Student: The target is a phasin family protein from the Rhizobium/Agrobacterium group: MDWNNILTKQADTARRAVQSVPRILSHPALSFDQCTRLLTEITSTRFKLDMIQARIVAEGAPLSFTTVAAQLGQIWAELSNATAQRLKAFDEPIAA

The starting nanobody is: EVQLVESGGGQVETGGSLRLSCQASGSTLSEYLVAWFRQRPGKEREFVATISASGRYTTYGSSVKGRFTISRDNAKSTVYLQMNSLKPEDTAVYYCYAVGGAYNSWGQGTQVTVSS

Predicted starting complex, target first:
Amino acid sequence: MDWNNILTKQADTARRAVQSVPRILSHPALSFDQCTRLLTEITSTRFKLDMIQARIVAEGAPLSFTTVAAQLGQIWAELSNATAQRLKAFDEPIAA
Amino acid sequence: EVQLVESGGGQVETGGSLRLSCQASGSTLSEYLVAWFRQRPGKEREFVATISASGRYTTYGSSVKGRFTISRDNAKSTVYLQMNSLKPEDTAVYYCYAVGGAYNSWGQGTQVTVSS
């Protein structure tokens, strides 16, 4: 496995998401359905990173790769939290 | 820390019904948006349904809309997935996932097998 290449691609994806996710979440016309789809994409990426981390360990590759995968996982965890907060806002009452 | 446990999986014939449950241990689910995902053999995990913390908002994946119903009972800290008109394509491991408050968590999954 070329873990440098795999993790570089994952880092590029995370960097783009850090820029785009806050903009999506701030859009005034964002619907519950659209926000849920964003959450599902973030969740799918977190599962992929979990599998990458497990594969690095199983192959006996340098554990520094797992550190990078964990750092990327934290980025996606923060984006998940932001998306969850936006989803929670749909439940809050609207002032009359 | 929130620990999620899925239950209610099993084997059922095409056209049958099952009800899955997702419960939290060590905490309450009432603060959490809960989603169900599934992983079919050889496929990536896919979205099934979501319910907001209050239960006021729901969304369904296109392949299950009209057949599955997500609901919650916050007094019991439980989220349900009622699965009707089951098809062989619904065979998968089903996972619940809770997002909200200070925690993001998912369970270990429950197997659903739909036979012809």
């Amino acid at each position: 496995m070329d873990w440098n290449n795999i993790l570089t691609k994952q880092a590029d994806t995370a960097r783009r998401a850090v820029q785009s996710v806050p903009r999506i979440l701030s859009h005034p016309a964002l619907s519950f359905d659209q926000c849920t789809r964003l959450l599902t994409e973030i969740t799918s990426t977190r599962f992929k990173l979990d599998m990458i981390q497990a594969r690095i360990v199983a192959e006996g590759a340098p554990l520094s790769f797992t550190t990078v995968a964990a750092q990327l996982g934290q980025i996606w965890a923060e984006l998940s939290n932001a998306t969850a907060q936006r989803l929670k806002a749909f439940d809050e009452p609207i002032a009359a | 820390e929130v620990q999620l446990v899925e239950s209610g999986g099993g084997q059922v014939e095409t056209g049958g019904s099952l009800r899955l449950s997702c419960q939290a241990s060590g905490s309450t689910l009432s603060e959490y948006l809960v989603a169900w995902f599934r992983q079919r053999p050889g496929k990536e995990r896919e979205f099934v349904a979501t319910i907001s913390a209050s239960g006021r908002y729901t969304t369904y994946g296109s392949s299950v809309k009209g057949r599955f119903t997500i609901s919650r009972d916050n007094a019991k800290s439980t989220v349900y997935l009622q699965m009707n008109s089951l098809k062989p394509e619904d065979t998968a491991v089903y996972y619940c996932y809770a997002v909200g408050g200070a925690y993001n968590s998912w369970g270990q999954g429950t197997q659903v097998t739909v036979s012809s």

How does it sit?

Tutor: Nothing here has been made or tested; structures and outcomes alike are computed. Numbering runs sequentially along each chain. The binder lies against helices, with CDR2 at target F32, D33, F90 and D91, framework residues at target T36, T40, T43 and F47, and CDR3 at target R46, S80 and N81. Every replacement is in the binder, and each design is compared with the incumbent, the best so far.

Student: In CDR2, S54 hydrogen-bonds to target D91, and T59 bonds to target D33 and touches T36. True or false: S54E with T59I strengthens binding.

Tutor: False; predicted binding is much weaker, with no reliable placement. Glutamate probably repels D91, and isoleucine lacks threonine's hydroxyl.

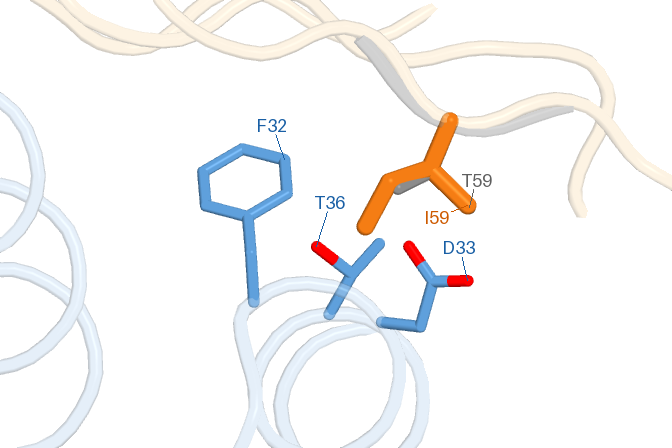
T59I, overlaid on the earlier pose, by target F32, D33 and T36, with old side chains gray, new ones orange and target residues blue. Here and below, any dashes link polar atoms that lie close in one sampled model; the description keeps to bonds found in a majority of the models.

Student: In CDR3, Y97 touches target T43 and bonds to R46 and S80, while N104 bonds to target N81. After Y97H and N104Q, does the binder attach better?

Tutor: Yes, far better in the prediction, making this the incumbent. H97 keeps T43, Q104 leans on R46, and binder A102 gains a backbone bond to R46 and contact with target A77. The loop may settle better around the smaller ring.

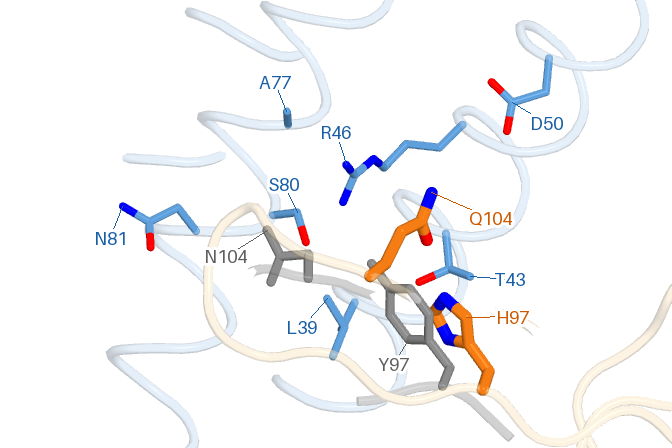
Y97H and N104Q near target T43, R46, S80 and N81.

Student: A102 touches target A77 and bonds through its backbone to R46 and N81; Y103 has no lasting contact. Sort A102T with Y103A: stronger, weaker or no change.

Tutor: Weaker, as modelled. T102 touches only N81, and A103 stays unengaged. The tyrosine may have been supporting the loop.

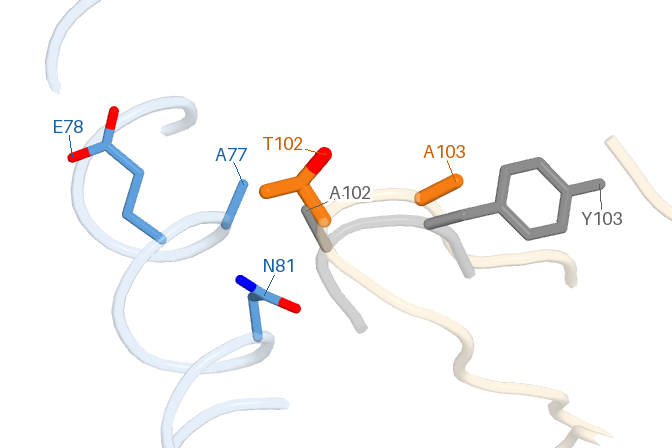
A102T and Y103A near target A77, E78 and N81.

Student: T59 holds target D33 and T36, and G101's backbone bonds to target S80. Does T59P with G101F improve recognition?

Tutor: No, predicted recognition worsens sharply, and the pose is uncertain. Proline could distort the strand, or phenylalanine crowd the loop.

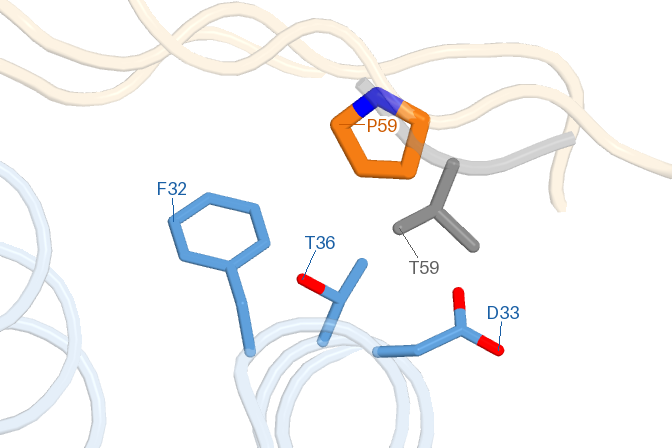
T59P beside target F32, D33 and T36.

Student: CDR1's L33 touches target L87; S52 touches target F32 and bonds to D91. Better or worse after L33E and S52K?

Tutor: Much worse, apparently, as no dependable complex is predicted. Burying charges against this largely hydrophobic patch is probably costly.

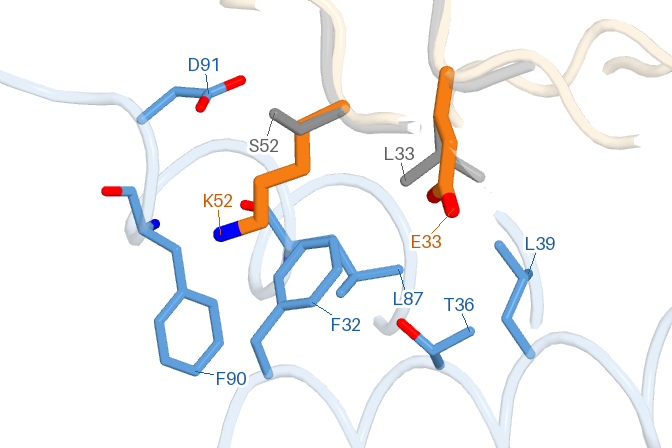
L33E and S52K, overlaid on the earlier pose, near target F32, L87 and D91.

Student: H97 rests on target T43, and A102 engages target R46, A77 and N81. Which way does binding move with H97Y and A102S?

Tutor: Downward, in the prediction. Y97 only grazes its neighbors, and S102 merely brushes target Q85. Binder G101 and Q104 gain bonds, but the loop seems displaced.

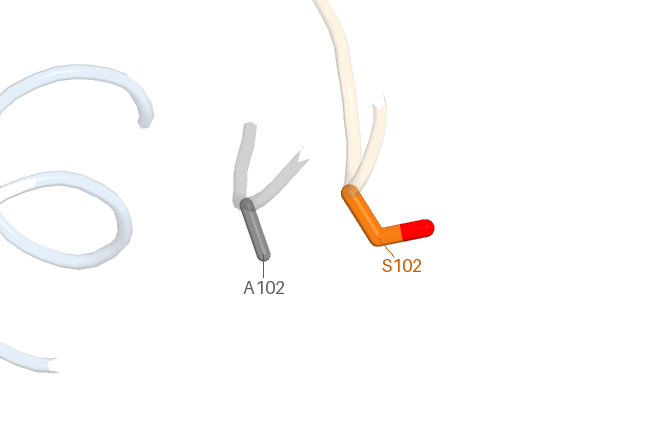
A102S, with the old binder overlaid on the new pose and no target residue close enough to draw.

Student: S52 meets target F32 and D91, and G101 bonds to target S80. True or false: S52F with G101A strengthens binding.

Tutor: False; expected binding falls steeply, without a trustworthy pose. Phenylalanine loses the hydroxyl and may not fit, while alanine could restrict the loop.

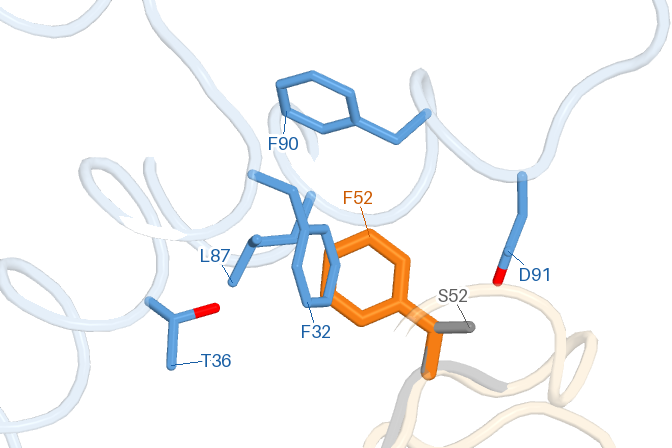
S52F, overlaid on the earlier pose, near target F32, L87 and D91.

Student: Take S52M, at that same F32 and D91 site, with A102I, where alanine meets target R46, A77 and N81. Does it attach better?

Tutor: No, it is predicted to attach far less well and finds no convincing position. Lysine, phenylalanine and methionine all suggest little room at 52, though each comes with another replacement.

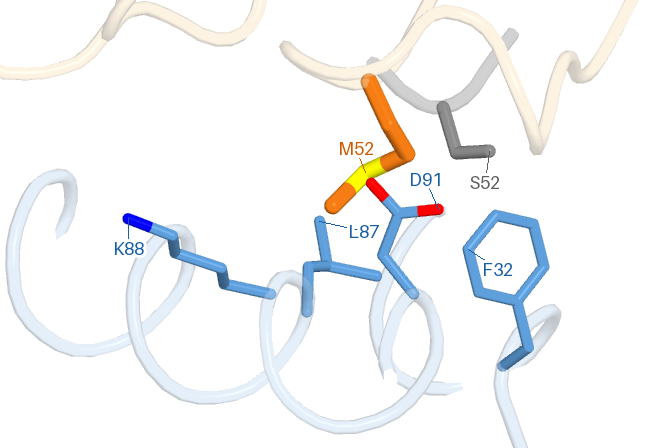
S52M near target F32, L87, K88 and D91.

Student: E31 grazes target K88, and A53's backbone bonds to target D91. Which bin for E31D with A53S?

Tutor: No predicted change, so the incumbent stays. D31 still grazes K88. S53 adds a side-chain bond to D91, perhaps only displacing water.

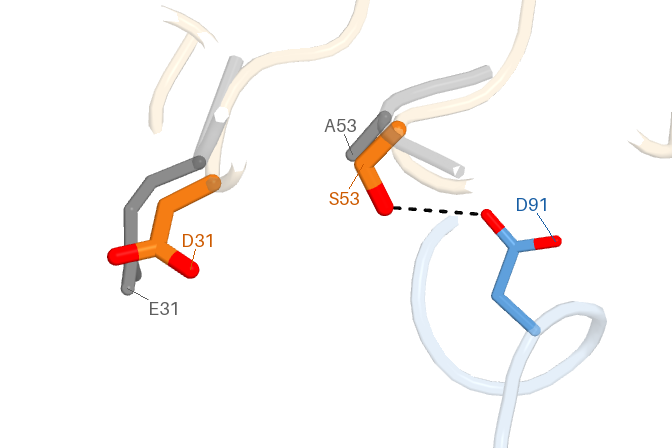
E31D and A53S, with target D91.

Student: A102 meets target R46, A77 and N81, and Q104 leans on R46. Do A102S and Q104N improve recognition?

Tutor: No, modelled recognition is far worse. Neither new residue keeps a stable contact, and H97 leaves target T43. Both designs with S102 seem to unseat the loop.

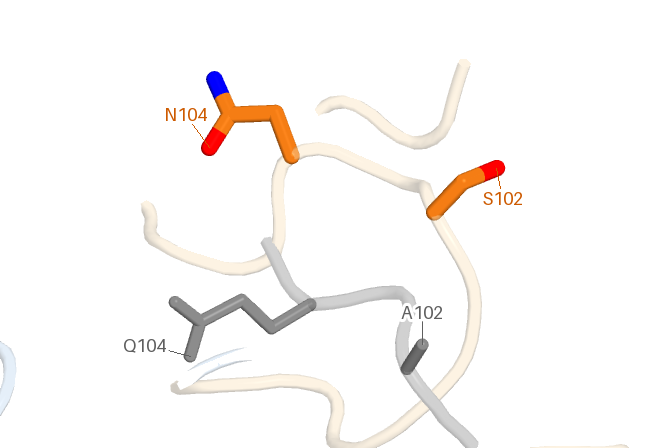
A102S and Q104N, with the old binder overlaid on the new pose and no target residue close enough to draw.

Student: L33 touches target L87, and A102 has those same partners. Better or worse after L33I and A102T?

Tutor: Better, by prediction, and this becomes the incumbent. I33 touches target A84 as well as L87; T102 keeps the R46 bond and nestles against A77 and N81. Branched side chains may fill these spots well. The earlier loss with T102 could therefore reflect Y103A.

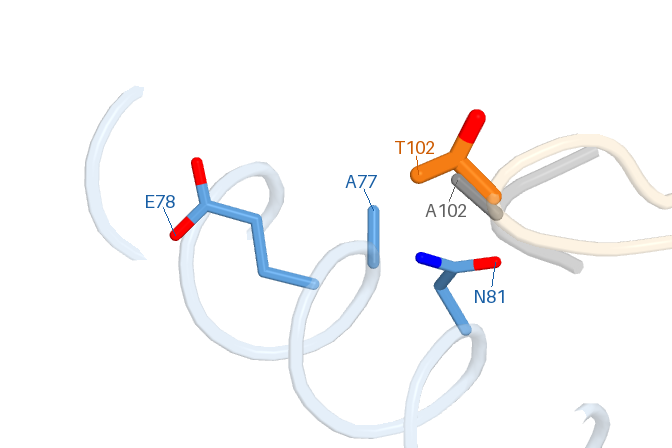
A102T beside target A77, E78 and N81.

Student: I33 touches target A84 and L87, and T59 holds target D33 and T36. Which direction with I33M and T59K?

Tutor: Sharply downward, as computed. M33 trades A84 for target F32. K59 forms a salt bridge with D33, yet binder F47 and T50 lose target T36. The longer side chains may pry the surfaces apart.

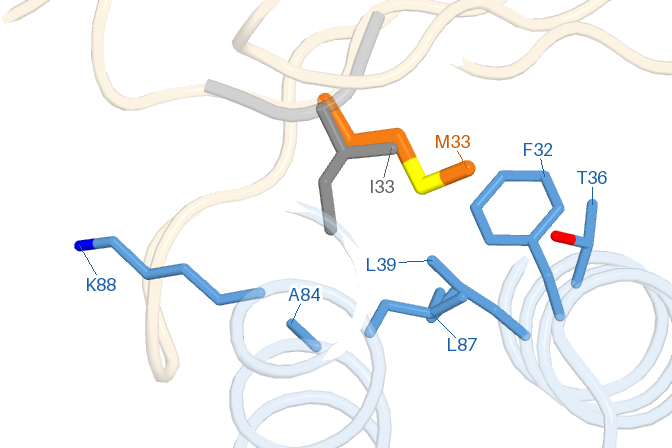
I33M near target F32, A84 and L87.

Student: E31's backbone bonds to target K88, and V99 skims target S80 and A84. True or false: E31Y with V99S strengthens binding.

Tutor: False; predicted binding is essentially unchanged, and neither is kept. Y31 retains the backbone bond and S99 remains marginal, so these side chains probably contribute little.

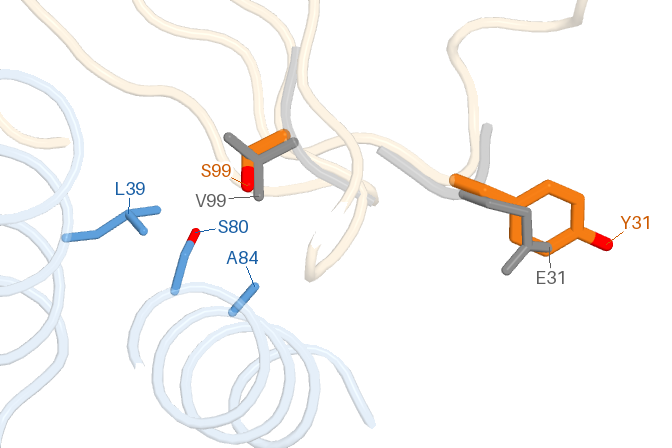
E31Y and V99S, with target L39, S80 and A84.

Student: G100's backbone bonds to target K88, and Q104 leans on target R46. Does it attach better after G100S and Q104Y?

Tutor: No, less well in the model. S100 bonds to K88, and Y104 keeps R46 and adds a bond to target D50. But binder F47 and T59 loosen on target T36 and D33, suggesting a shifted fit.

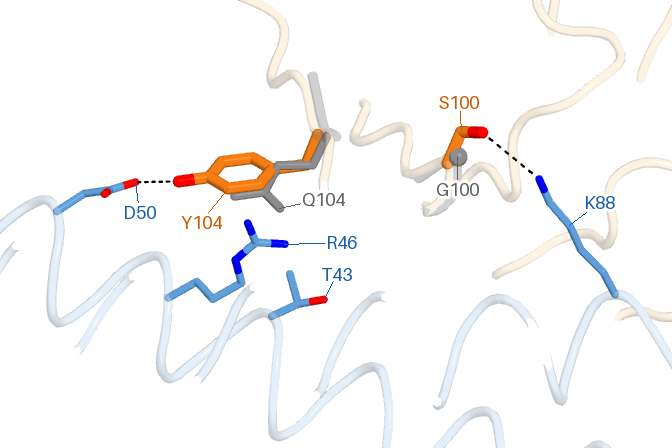
G100S and Q104Y near target R46, D50 and K88.

Student: Y57 lies against target F32 and F90, bonding to the latter's backbone; V99 skims target S80 and A84. Which bin for Y57I with V99E?

Tutor: A weaker predicted binder. E99 bonds to S80 and touches target L39 and A84, but I57 loses F90, and T102 loses its bond to target R46. Spanning both phenylalanines may take an aromatic ring.

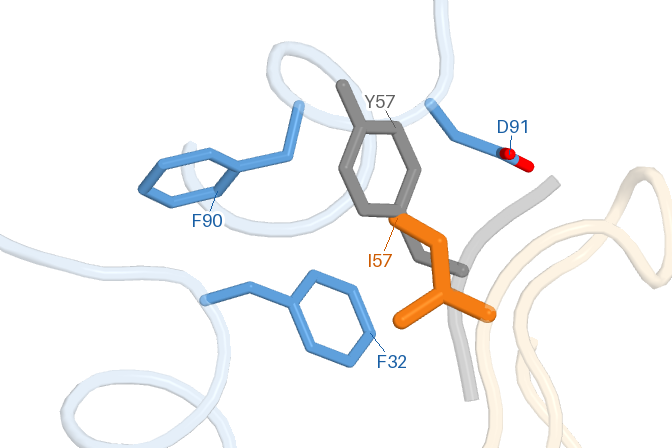
Y57I beside target F32, F90 and D91.

Student: I33 touches target A84 and L87, and Y57 spans target F32 and F90. Does I33F with Y57R improve recognition?

Tutor: No, expected recognition worsens. F33 reaches target F32, L39 and L87, but R57 keeps only F32. Losing F90 again may outweigh the added hydrophobic contact.

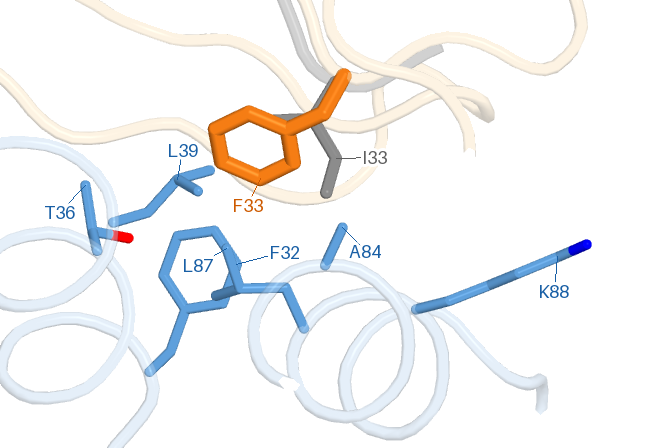
I33F near target F32, L39 and L87.

Student: E31 and A53 make backbone bonds to target K88 and D91, respectively. Better or worse after E31Q and A53L?

Tutor: Better, the prediction says, giving a new incumbent. Both bonds persist, and L53 lies against K88, although Y57 loses its bond to target F90. Leucine plausibly covers lysine's hydrocarbon stem, but Q31 may share the credit.

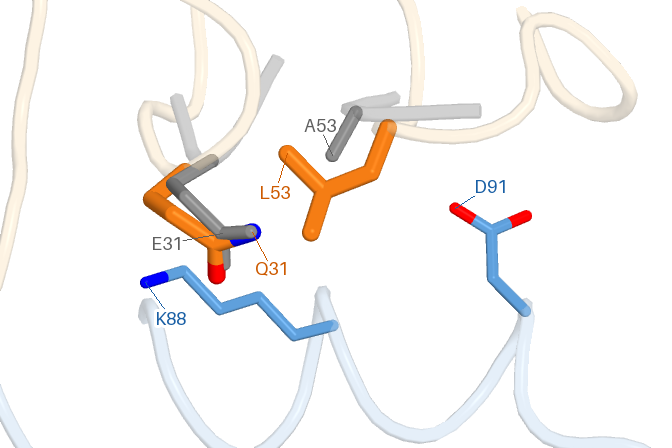
E31Q and A53L near target K88 and D91.

Student: G101 brushes target N81 and Q85, and Q104 leans on target R46. Which direction with G101T and Q104D?

Tutor: Downward, as modelled. T101's backbone bonds to N81 and D104 forms a salt bridge with R46, but T102 loses R46, A77 and N81. That is probably a poor exchange.

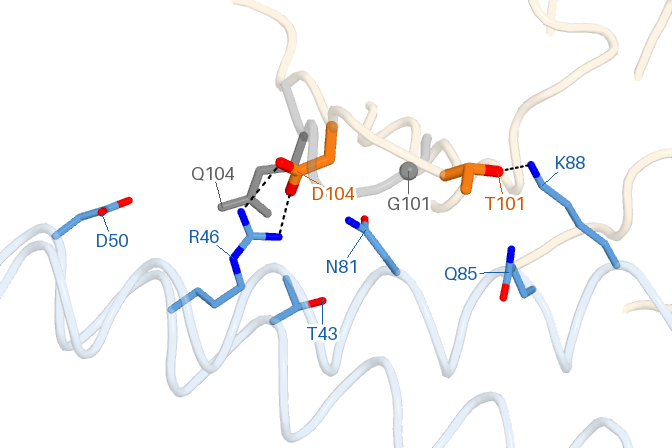
G101T and Q104D near target R46, N81 and Q85.

Student: L53 covers target K88 and bonds to D91; R56 skims target F90 and D91. True or false: L53S with R56G strengthens binding.

Tutor: False; predicted binding weakens. S53 keeps the backbone bond but leaves K88, G56 only grazes D91, and binder T50 loses target F32. Lost packing or a floppier CDR2 may outweigh bonds gained elsewhere.

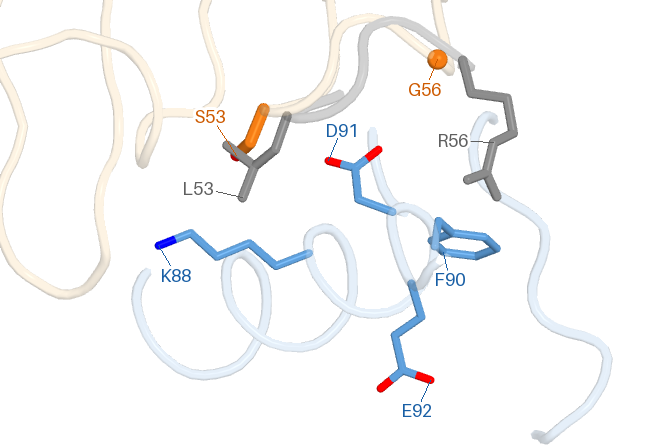
L53S and R56G near target K88, F90 and D91.

Student: Which design is best overall?

Tutor: The one carrying E31Q, L33I, A53L, Y97H, A102T and N104Q, predicted to bind far better than the start, with a confidently modelled interface: EVQLVESGGGQVETGGSLRLSCQASGSTLSQYIVAWFRQRPGKEREFVATISLSGRYTTYGSSVKGRFTISRDNAKSTVYLQMNSLKPEDTAVYYCHAVGGTYQSWGQGTQVTVSS

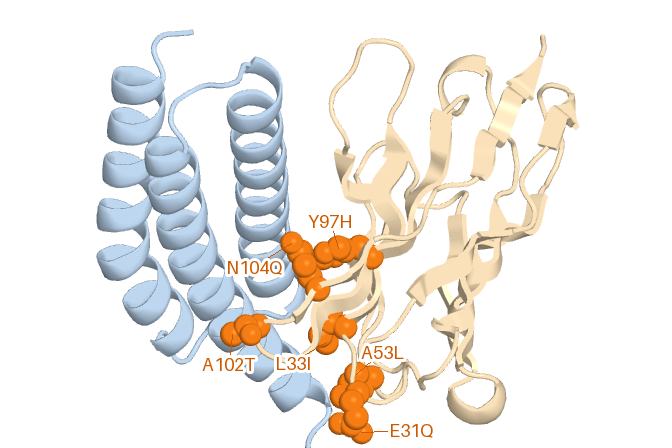
The final complex, with the target pale blue, the binder pale orange and side chains that differ from the start as orange spheres.

Student: What does this target want from a binder?

Tutor: Replacements come in pairs, so individual preferences are inferences. The predictions favor small hydroxyl residues at binder 52 and 54 for target D91, threonine at 59 for target D33 and T36, and an aromatic at 57 across target F32 and F90. They favor aliphatic side chains at 33 and 53, against target L87 and K88. Framework F37, F47 and W106 cover target T36, T40 and T43 in every favored respect the final model shows.

In CDR3, they favor H97 at target T43, T102 at target R46, A77 and N81, and Q104 along R46, with the glycines and Y103 retained. Position 31 appears tolerant. They disfavor bulk at 52, serine at 102, acids at 33 or 54, and new salt bridges that cost existing packing.